# Editing a minibinder against SixA

The target is the phosphohistidine phosphatase SixA from Myxococcia.

Target sequence: MDLFLIRHAIAEERRAGLPDADRQLTDTGRQRFEQMVEGLERGDIRFDRVYTSPWARAVQTAELLAPVNDGKLIATEGLAHSPAPAFFASLEGQTIACVGHEPWMSDTLALLTTGEPDGTWVRFKKGAIAWLRGEPAPASMHLRALWIWKGHQRMQFA

Starting binder: GKSVEIPVIVTDQNGKRRRVKARITRENGVLRLQLPADIDAPDLRVEPDLSPEQLKQILEALQ

Folding the sequences together gives this model.
Amino acid sequence: MDLFLIRHAIAEERRAGLPDADRQLTDTGRQRFEQMVEGLERGDIRFDRVYTSPWARAVQTAELLAPVNDGKLIATEGLAHSPAPAFFASLEGQTIACVGHEPWMSDTLALLTTGEPDGTWVRFKKGAIAWLRGEPAPASMHLRALWIWKGHQRMQFA
Amino acid sequence: GKSVEIPVIVTDQNGKRRRVKARITRENGVLRLQLPADIDAPDLRVEPDLSPEQLKQILEALQ
């Protein structure tokens, strides 16, 4: 399978009286992620399924994938928290996007590529995209590509 | 900290591809990947230009 792990785009900061699940994308977050989606288009990436954490910022990020999504957009609790490899094995589709959160996003990438669930070496920035290919099992996928927002900034995995 | 260079292919917003050396550095228990400073684009696709096994071995050696 081709698995795309996507950290939700830039969301509003936490504040008193705002439930965390309801935090929404900022205008900057939307604009930058839309450019990331253009990068997927230039790379001829098309999804046959998009899965997302049910939190507002993740759903909104997943909705921005519409130009490159040929299939359903499905919200699932399985992406709100650290999913096991068996979760990804249960998904329908061959080219799949999964929109979720740190720190489990980097821990999941590390587990699937190296067999160790410590992702401190591959921290996702908001809106970053990692392309994995292989079988969704420990140490059974390989990192094909990363899409990052660089905007004259030093790229970092930390 | 430990540091290693890896070959990568970067693709910019215009679809232009370049082979460059990226540096992976371990600092305070955290790995950082740096591209050459002369790469100037709003977004980038970064592909490891090594086998999956070579990349895995490099990452294991840095941990």

Nothing here was measured at the bench: the structures and the effects on binding are all computed predictions.

## Candidate 1

Q: What do A41S, P42D and K56R do to the starting binder?

A: They bring a predicted gain. In a binder loop, D42 keeps proline's contacts with target W149 and K150 and adds hydrogen bonds to target G151 and H152. Unlike proline, aspartate has a backbone NH to donate, which may help. Binder D43 also gains a hydrogen bond to target Q35, while S41 loses its bond to target G151 and R56 only grazes target T114. All three edits carry forward.

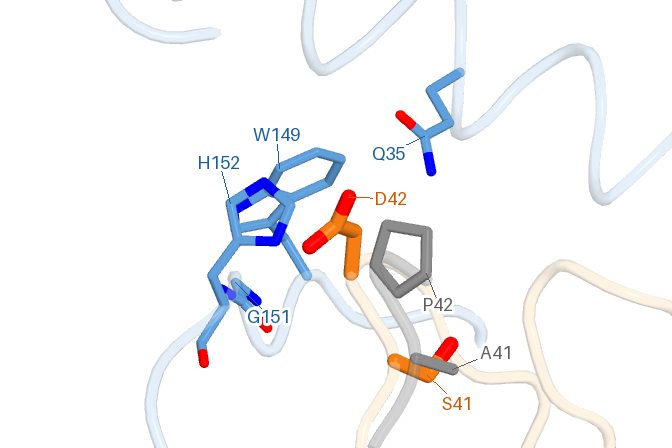
P42D and A41S, with old side chains gray, new ones orange, and target Q35, W149, G151 and H152 blue. Only one of the repeated predictions is pictured each time, with dashes for its possible hydrogen bonds; some don't hold up in repeat predictions, and the text doesn't count them.

## Candidate 2

Q: How do G15Q, L31I and S41P compare with the best design so far?

A: This candidate is predicted to bind far worse. Binder L31 rested against target W121, whereas G15 and S41 made only glancing contact. Isoleucine's branching or proline's rigidity might spoil the fit, but no reliable binding pose emerges to show which.

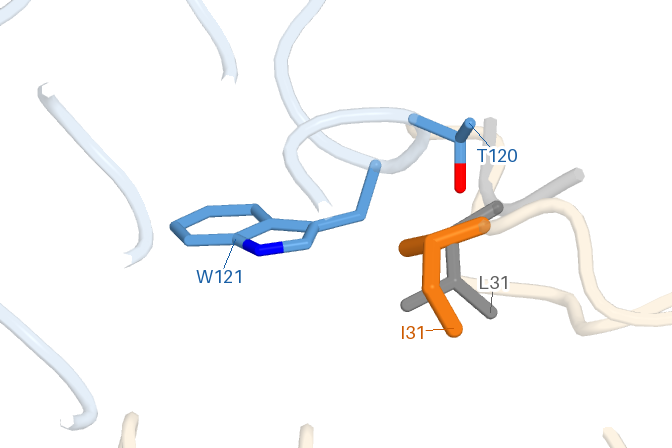
L31I beside target T120 and W121, overlaid on the earlier design's pose.

## Candidate 3

Q: What happens with Q13A, R45E and Q63T?

A: The result is a large predicted loss. Binder Q13 had a backbone hydrogen bond to target R42, R45 lay against target W147, and Q63 had no lasting contact. Glutamate shortens side chain 45 and reverses its charge, but with the binder's placement uncertain, the cause stays open.

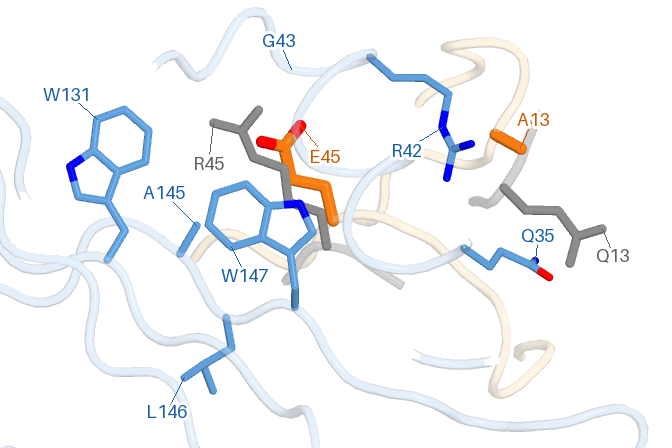
R45E and Q13A on the earlier pose, with target residues including R42 and W147.

## Candidate 4

Q: Where do D12S, L31F and D42H lead?

A: To what is expected to be a much weaker binder, with no dependable pose. Binder D12 only brushed target R42, so suspicion falls more on the new rings: one at 31, which met target W121, and one at 42, which gripped target W149 through H152.

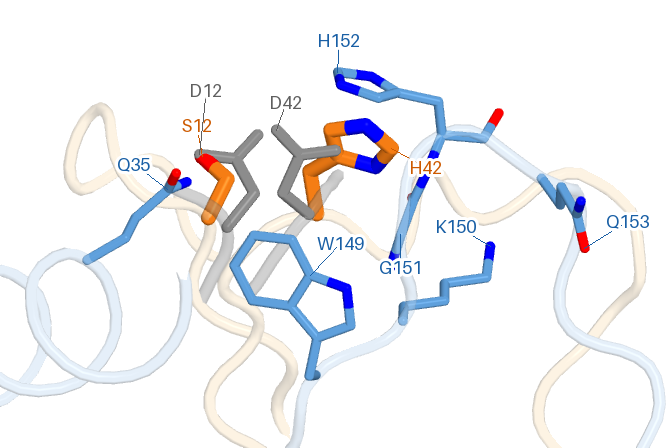
D42H and D12S on the earlier pose, with target Q35 and W149 through Q153.

## Candidate 5

Q: How does the aromatic trio L31F, R45Y and V46F fare?

A: It is predicted to bind far more weakly. The original side chains met target W121, W147 and I148 respectively, and binder V46 paired its backbone with target L146. The rings may crowd these sites, though the new contacts cannot be established.

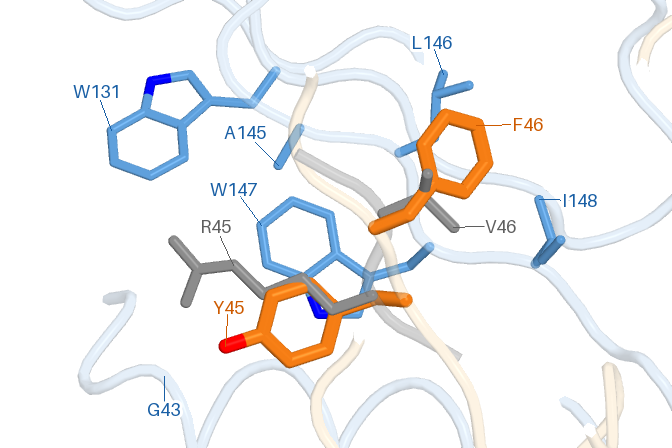
R45Y and V46F superimposed on the earlier pose, near target L146, W147 and I148.

## Candidate 6

Q: What about L33E, D43N and R45N?

A: Predicted binding falls sharply, and the pose becomes uncertain. Asparagine cannot reproduce the salt bridge from binder D43 to target R42, and at 45 it offers target W147 less surface. L33E puts a charge near the nonpolar target F157. Any of these could contribute.

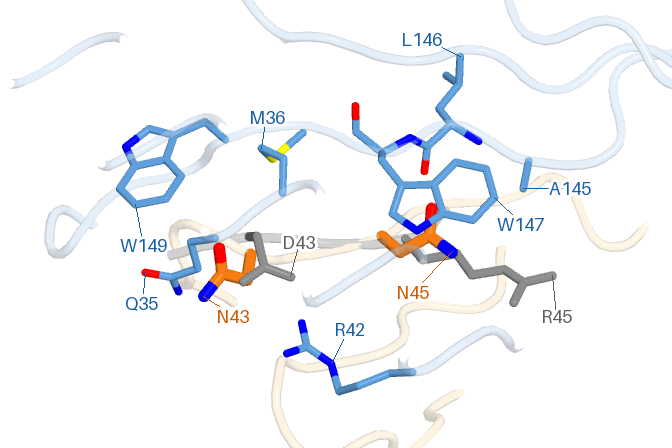
D43N and R45N on the earlier pose, among target Q35, R42, W147 and W149.

## Candidate 7

Q: What follows from L31V, L33V and D40Q?

A: A large predicted loss follows. The shorter valines may fall short of target W121 and F157, while binder D40 had only skimmed target H152. There is no trustworthy pose to confirm that reading.

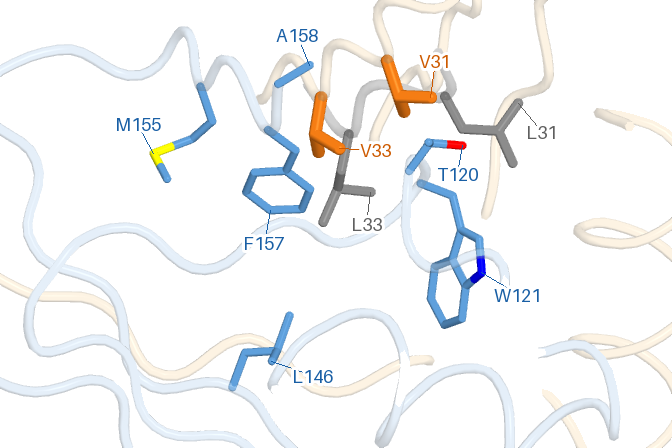
L31V and L33V with target residues including W121, M155 and F157.

## Candidate 8

Q: How does the binder respond to L33I, A37P and D43F?

A: It is predicted to bind far more tightly. F43 gives up aspartate's polar bonds to target Q35 and R42 and nestles against target M36 and W149, a nonpolar pair that plausibly suits a phenyl ring. I33 sits against target F157 and pairs its backbone with target M155, while P37 sheds alanine's faint contacts.

Elsewhere, binder L31 gains backbone hydrogen bonds to target W121 and F157, and binder E27 forms a salt bridge with target R154, although binder D42 loses its bond to target G151. No single edit can claim the credit, and all three join the best design so far.

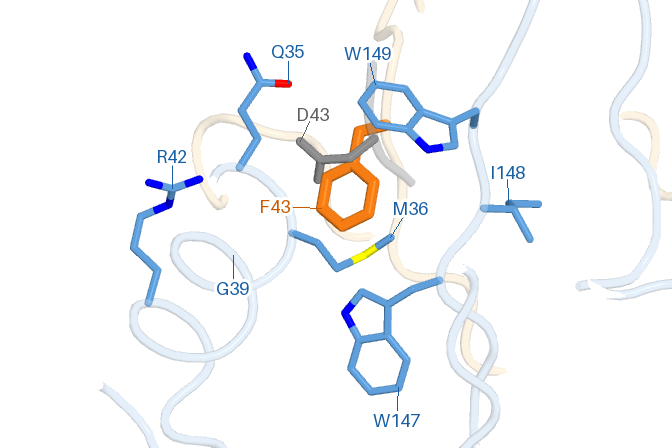
D43F among target residues including Q35, M36, R42 and W149.

## Candidate 9

Q: What do L44I, E47D and P52F do on this new background?

A: They are expected to make a far weaker binder, and its placement is unresolved. Binder P52 was tucked among target T113 and A139 through H142, where phenylalanine may not fit. Shortening binder E47 could also strain its salt bridge to target R144, and L44I reshapes a side chain that met target K150 and M155.

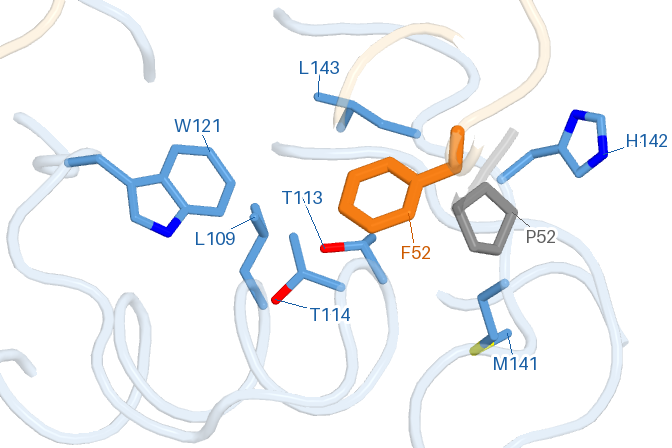
P52F overlaid on the earlier pose, near target T113, M141 and H142.

## Candidate 10

Q: What is the effect of F43Y, L50F and L59S?

A: The predicted loss is large. Y43 adds hydrogen bonds to target Q35, G39 and R42, and F50 leans on target L143. However, S59 loses leucine's contact with target W121, and binder V46 parts from target I148. The lost nonpolar packing may outweigh the added bonds.

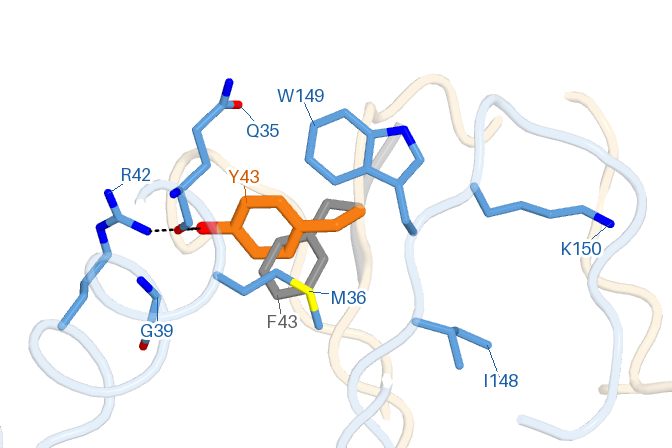
F43Y with target Q35, M36, G39, R42 and W149.

## Candidate 11

Q: How do R26K, L35F and I39F turn out?

A: Predicted binding is about the same, and the edits are not kept. F35 meets target M155 as leucine did, and F39 retains a hydrogen bond to target K150 through its backbone, which may explain the tolerance. Position 26 had little contact to lose. Binder I33 drops its backbone bond to target M155.

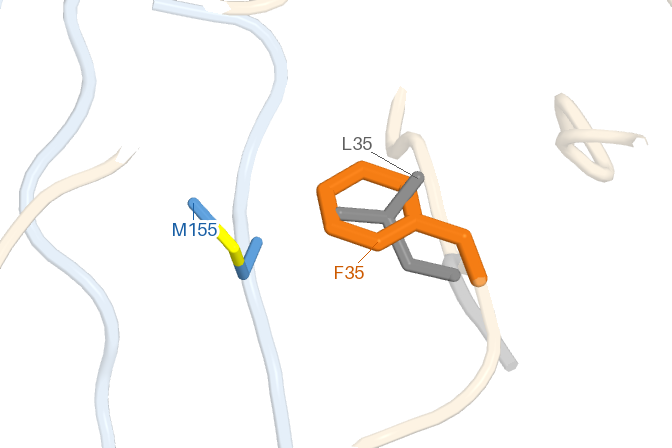
L35F next to target M155.

## Candidate 12

Q: What comes of V20A, L44V and R45I?

A: There is little predicted change, so the best design so far stands. V44 keeps the backbone bond to target I148 and contact with target M155, but lets go of target K150. I45 still meets target W147 and removes a positive charge near target R144, so small effects may cancel. Position 20 has no steady contact either way.

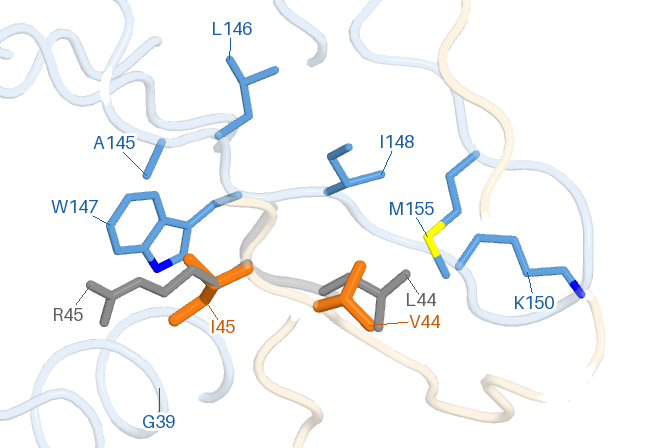
L44V and R45I with target W147, I148, K150 and M155.

## Candidate 13

Q: And R26N, R32K and R56L?

A: This candidate is predicted to bind much worse. L56 still touches target T114 but cannot make arginine's hydrogen bond to its backbone. K32 stays against target Q156, and N26 makes no lasting contact. Binder E27 and L31 also lose their hold on target R154 and F157 respectively, so the damage may extend beyond the edited sites.

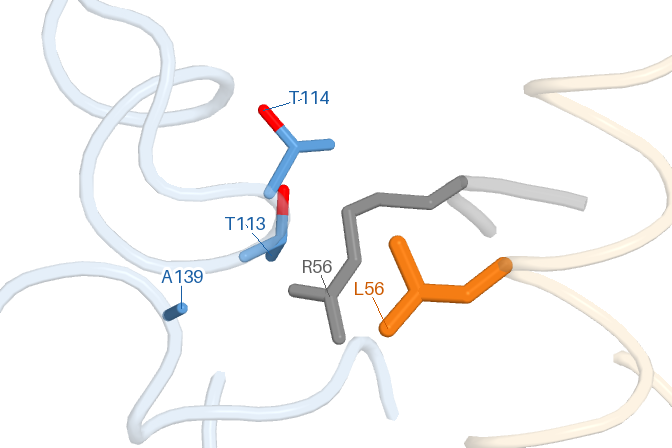
R56L near target T113, T114 and A139.

## Candidate 14

Q: How does the combination of R26T, L31F and S51Q fare?

A: It suffers a large predicted loss and has no reliable pose. Binder L31 engaged target W121 and F157 through both packing and backbone bonds, S51 met target H142, and R26 was peripheral. Another loss involving L31F suggests a snug site at 31, though the edit is never tested alone.

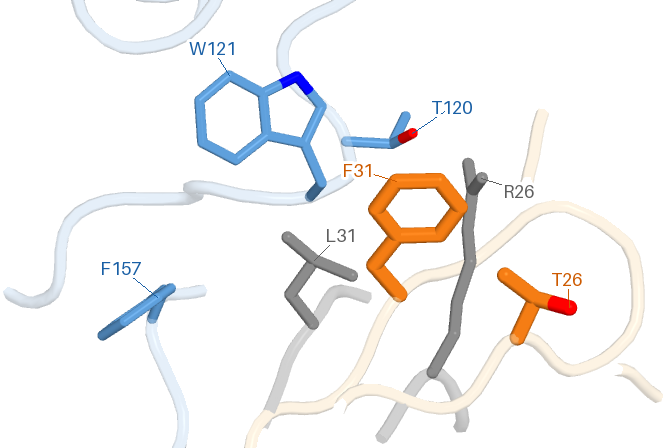
L31F and R26T with target T120, W121 and F157.

## Candidate 15

Q: What do D40E, R45I and P48I bring?

A: Predicted binding stays roughly level, and the edits are set aside. I48 gains a backbone bond to target R144 and contacts with target L146 and F157. I45 meets target G39 as well as W147, while E40 remains marginal. Losses elsewhere, including the salt bridge from binder E47 to target R144, may offset the additions.

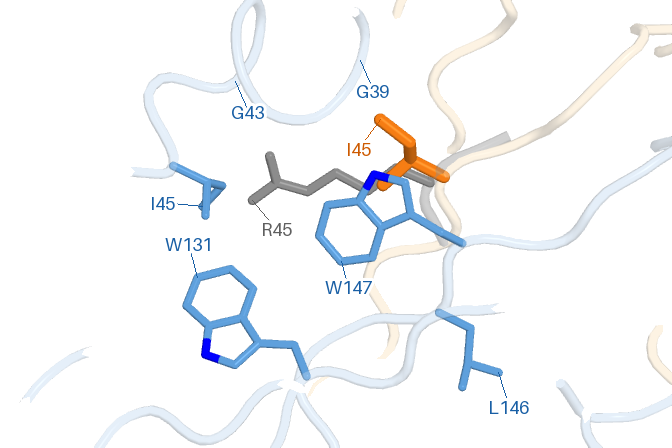
R45I among target residues including G39 and W147.

## Candidate 16

Q: Where do I39Q, F43P and L59F take the design?

A: Toward far weaker predicted binding, with a shifted pose. P43 still touches target M36 and W149, but proline may distort its strand. Q39 loses the bond to target K150, while F59 reaches target L143 alongside W121. As in candidate 13, the links from binder E27 to target R154 and from binder L31 to target F157 disappear.

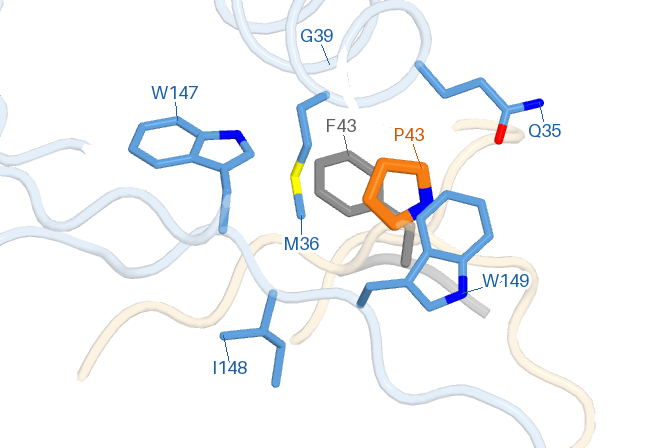
F43P beside target Q35, M36 and W149.

## Candidate 17

Q: What happens with P36G, L44F and D49S?

A: The candidate is expected to bind about as well, and is not adopted. F44 preserves leucine's contacts with target I148, K150 and M155. S49 keeps its backbone pairing and trades a hydrogen bond to target H142 for one to target R144. Binder P36 had hardly engaged the target, so glycine gives up little contact.

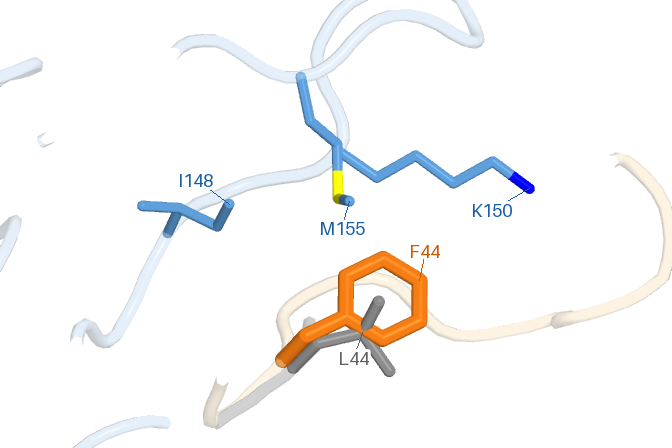
L44F with target I148, K150 and M155.

## Candidate 18

Q: How about L44I, E47K and L50M?

A: A much weaker binder is predicted, with its pose in doubt. E47K replaces the salt bridge partner of target R144 with a like charge, a plausible cause. Binder L50 had bonded to target L143 through its backbone. Position 44 accepts valine and phenylalanine, but isoleucine there also features in candidate 9 and cannot be cleared.

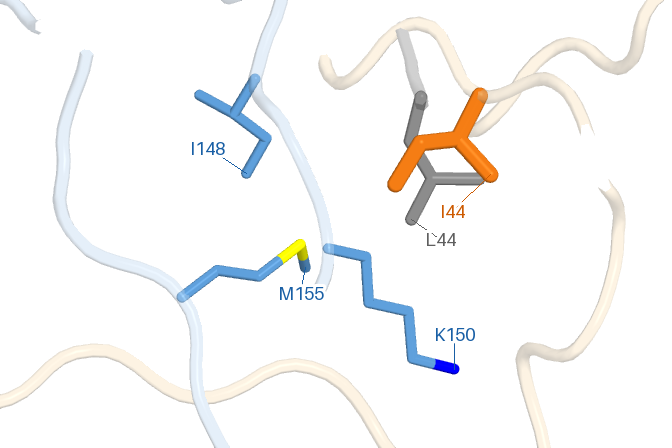
L44I on the earlier pose, beside target I148, K150 and M155.

## Candidate 19

Q: What is the outcome of R32E, D42E and L59I?

A: Predicted binding is essentially unchanged, so these edits are left out. E32 exchanges contact with target Q156 for a salt bridge to target R154. The conservative E42 and I59 preserve their contacts, the first with target W149 and K150 and the second with target W121.

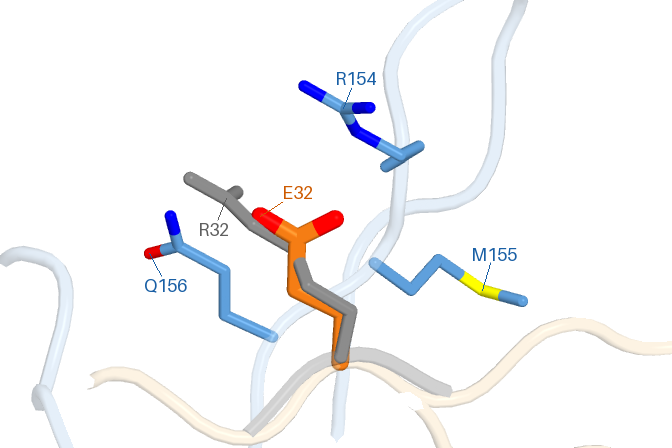
R32E with target R154, M155 and Q156.

## The final design

Candidate 8 is the overall best and is predicted to bind far better than the starting binder. It carries L33I, A37P, A41S, P42D, D43F and K56R.

Final sequence: GKSVEIPVIVTDQNGKRRRVKARITRENGVLRIQLPPDIDSDFLRVEPDLSPEQLRQILEALQ

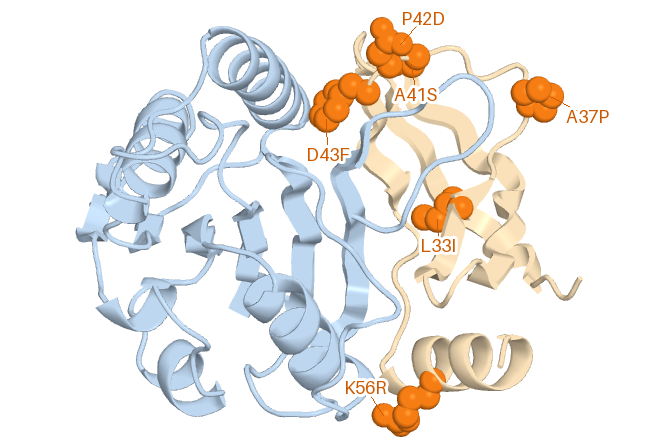
The final complex, with the target pale blue, the binder pale orange and side chains that differ from the start as orange spheres.

## What this target wants from a binder

The predictions favor backbone pairing supported by well-sized nonpolar side chains. Binder positions 42, 44, 46, 49 and 50 bond along the target stretch from L143 to K150, while binder 31 and 33 pair with target W121, M155 and F157. Because the edits come in groups, preferences at single positions remain inferences.

The favored binder has leucine at 31, isoleucine at 33, and phenylalanine at 43 against target M36 and W149. Its helix offers a compact proline at 52, arginine at 56 to bond with target T114, and leucine or isoleucine at 59 against target W121. Glutamates at 27 and 47 complement target R154 and R144, and either acidic residue serves at 42. There is room for valine or phenylalanine at 44 and isoleucine at 45.

The predictions argue against replacing binder L31 or E47, putting proline or tyrosine at 43, adding bulk at 52, or placing a small polar residue at 59. Extra contacts alone do not ensure a predicted gain, especially when existing ones around target W121, R154 and F157 are given up.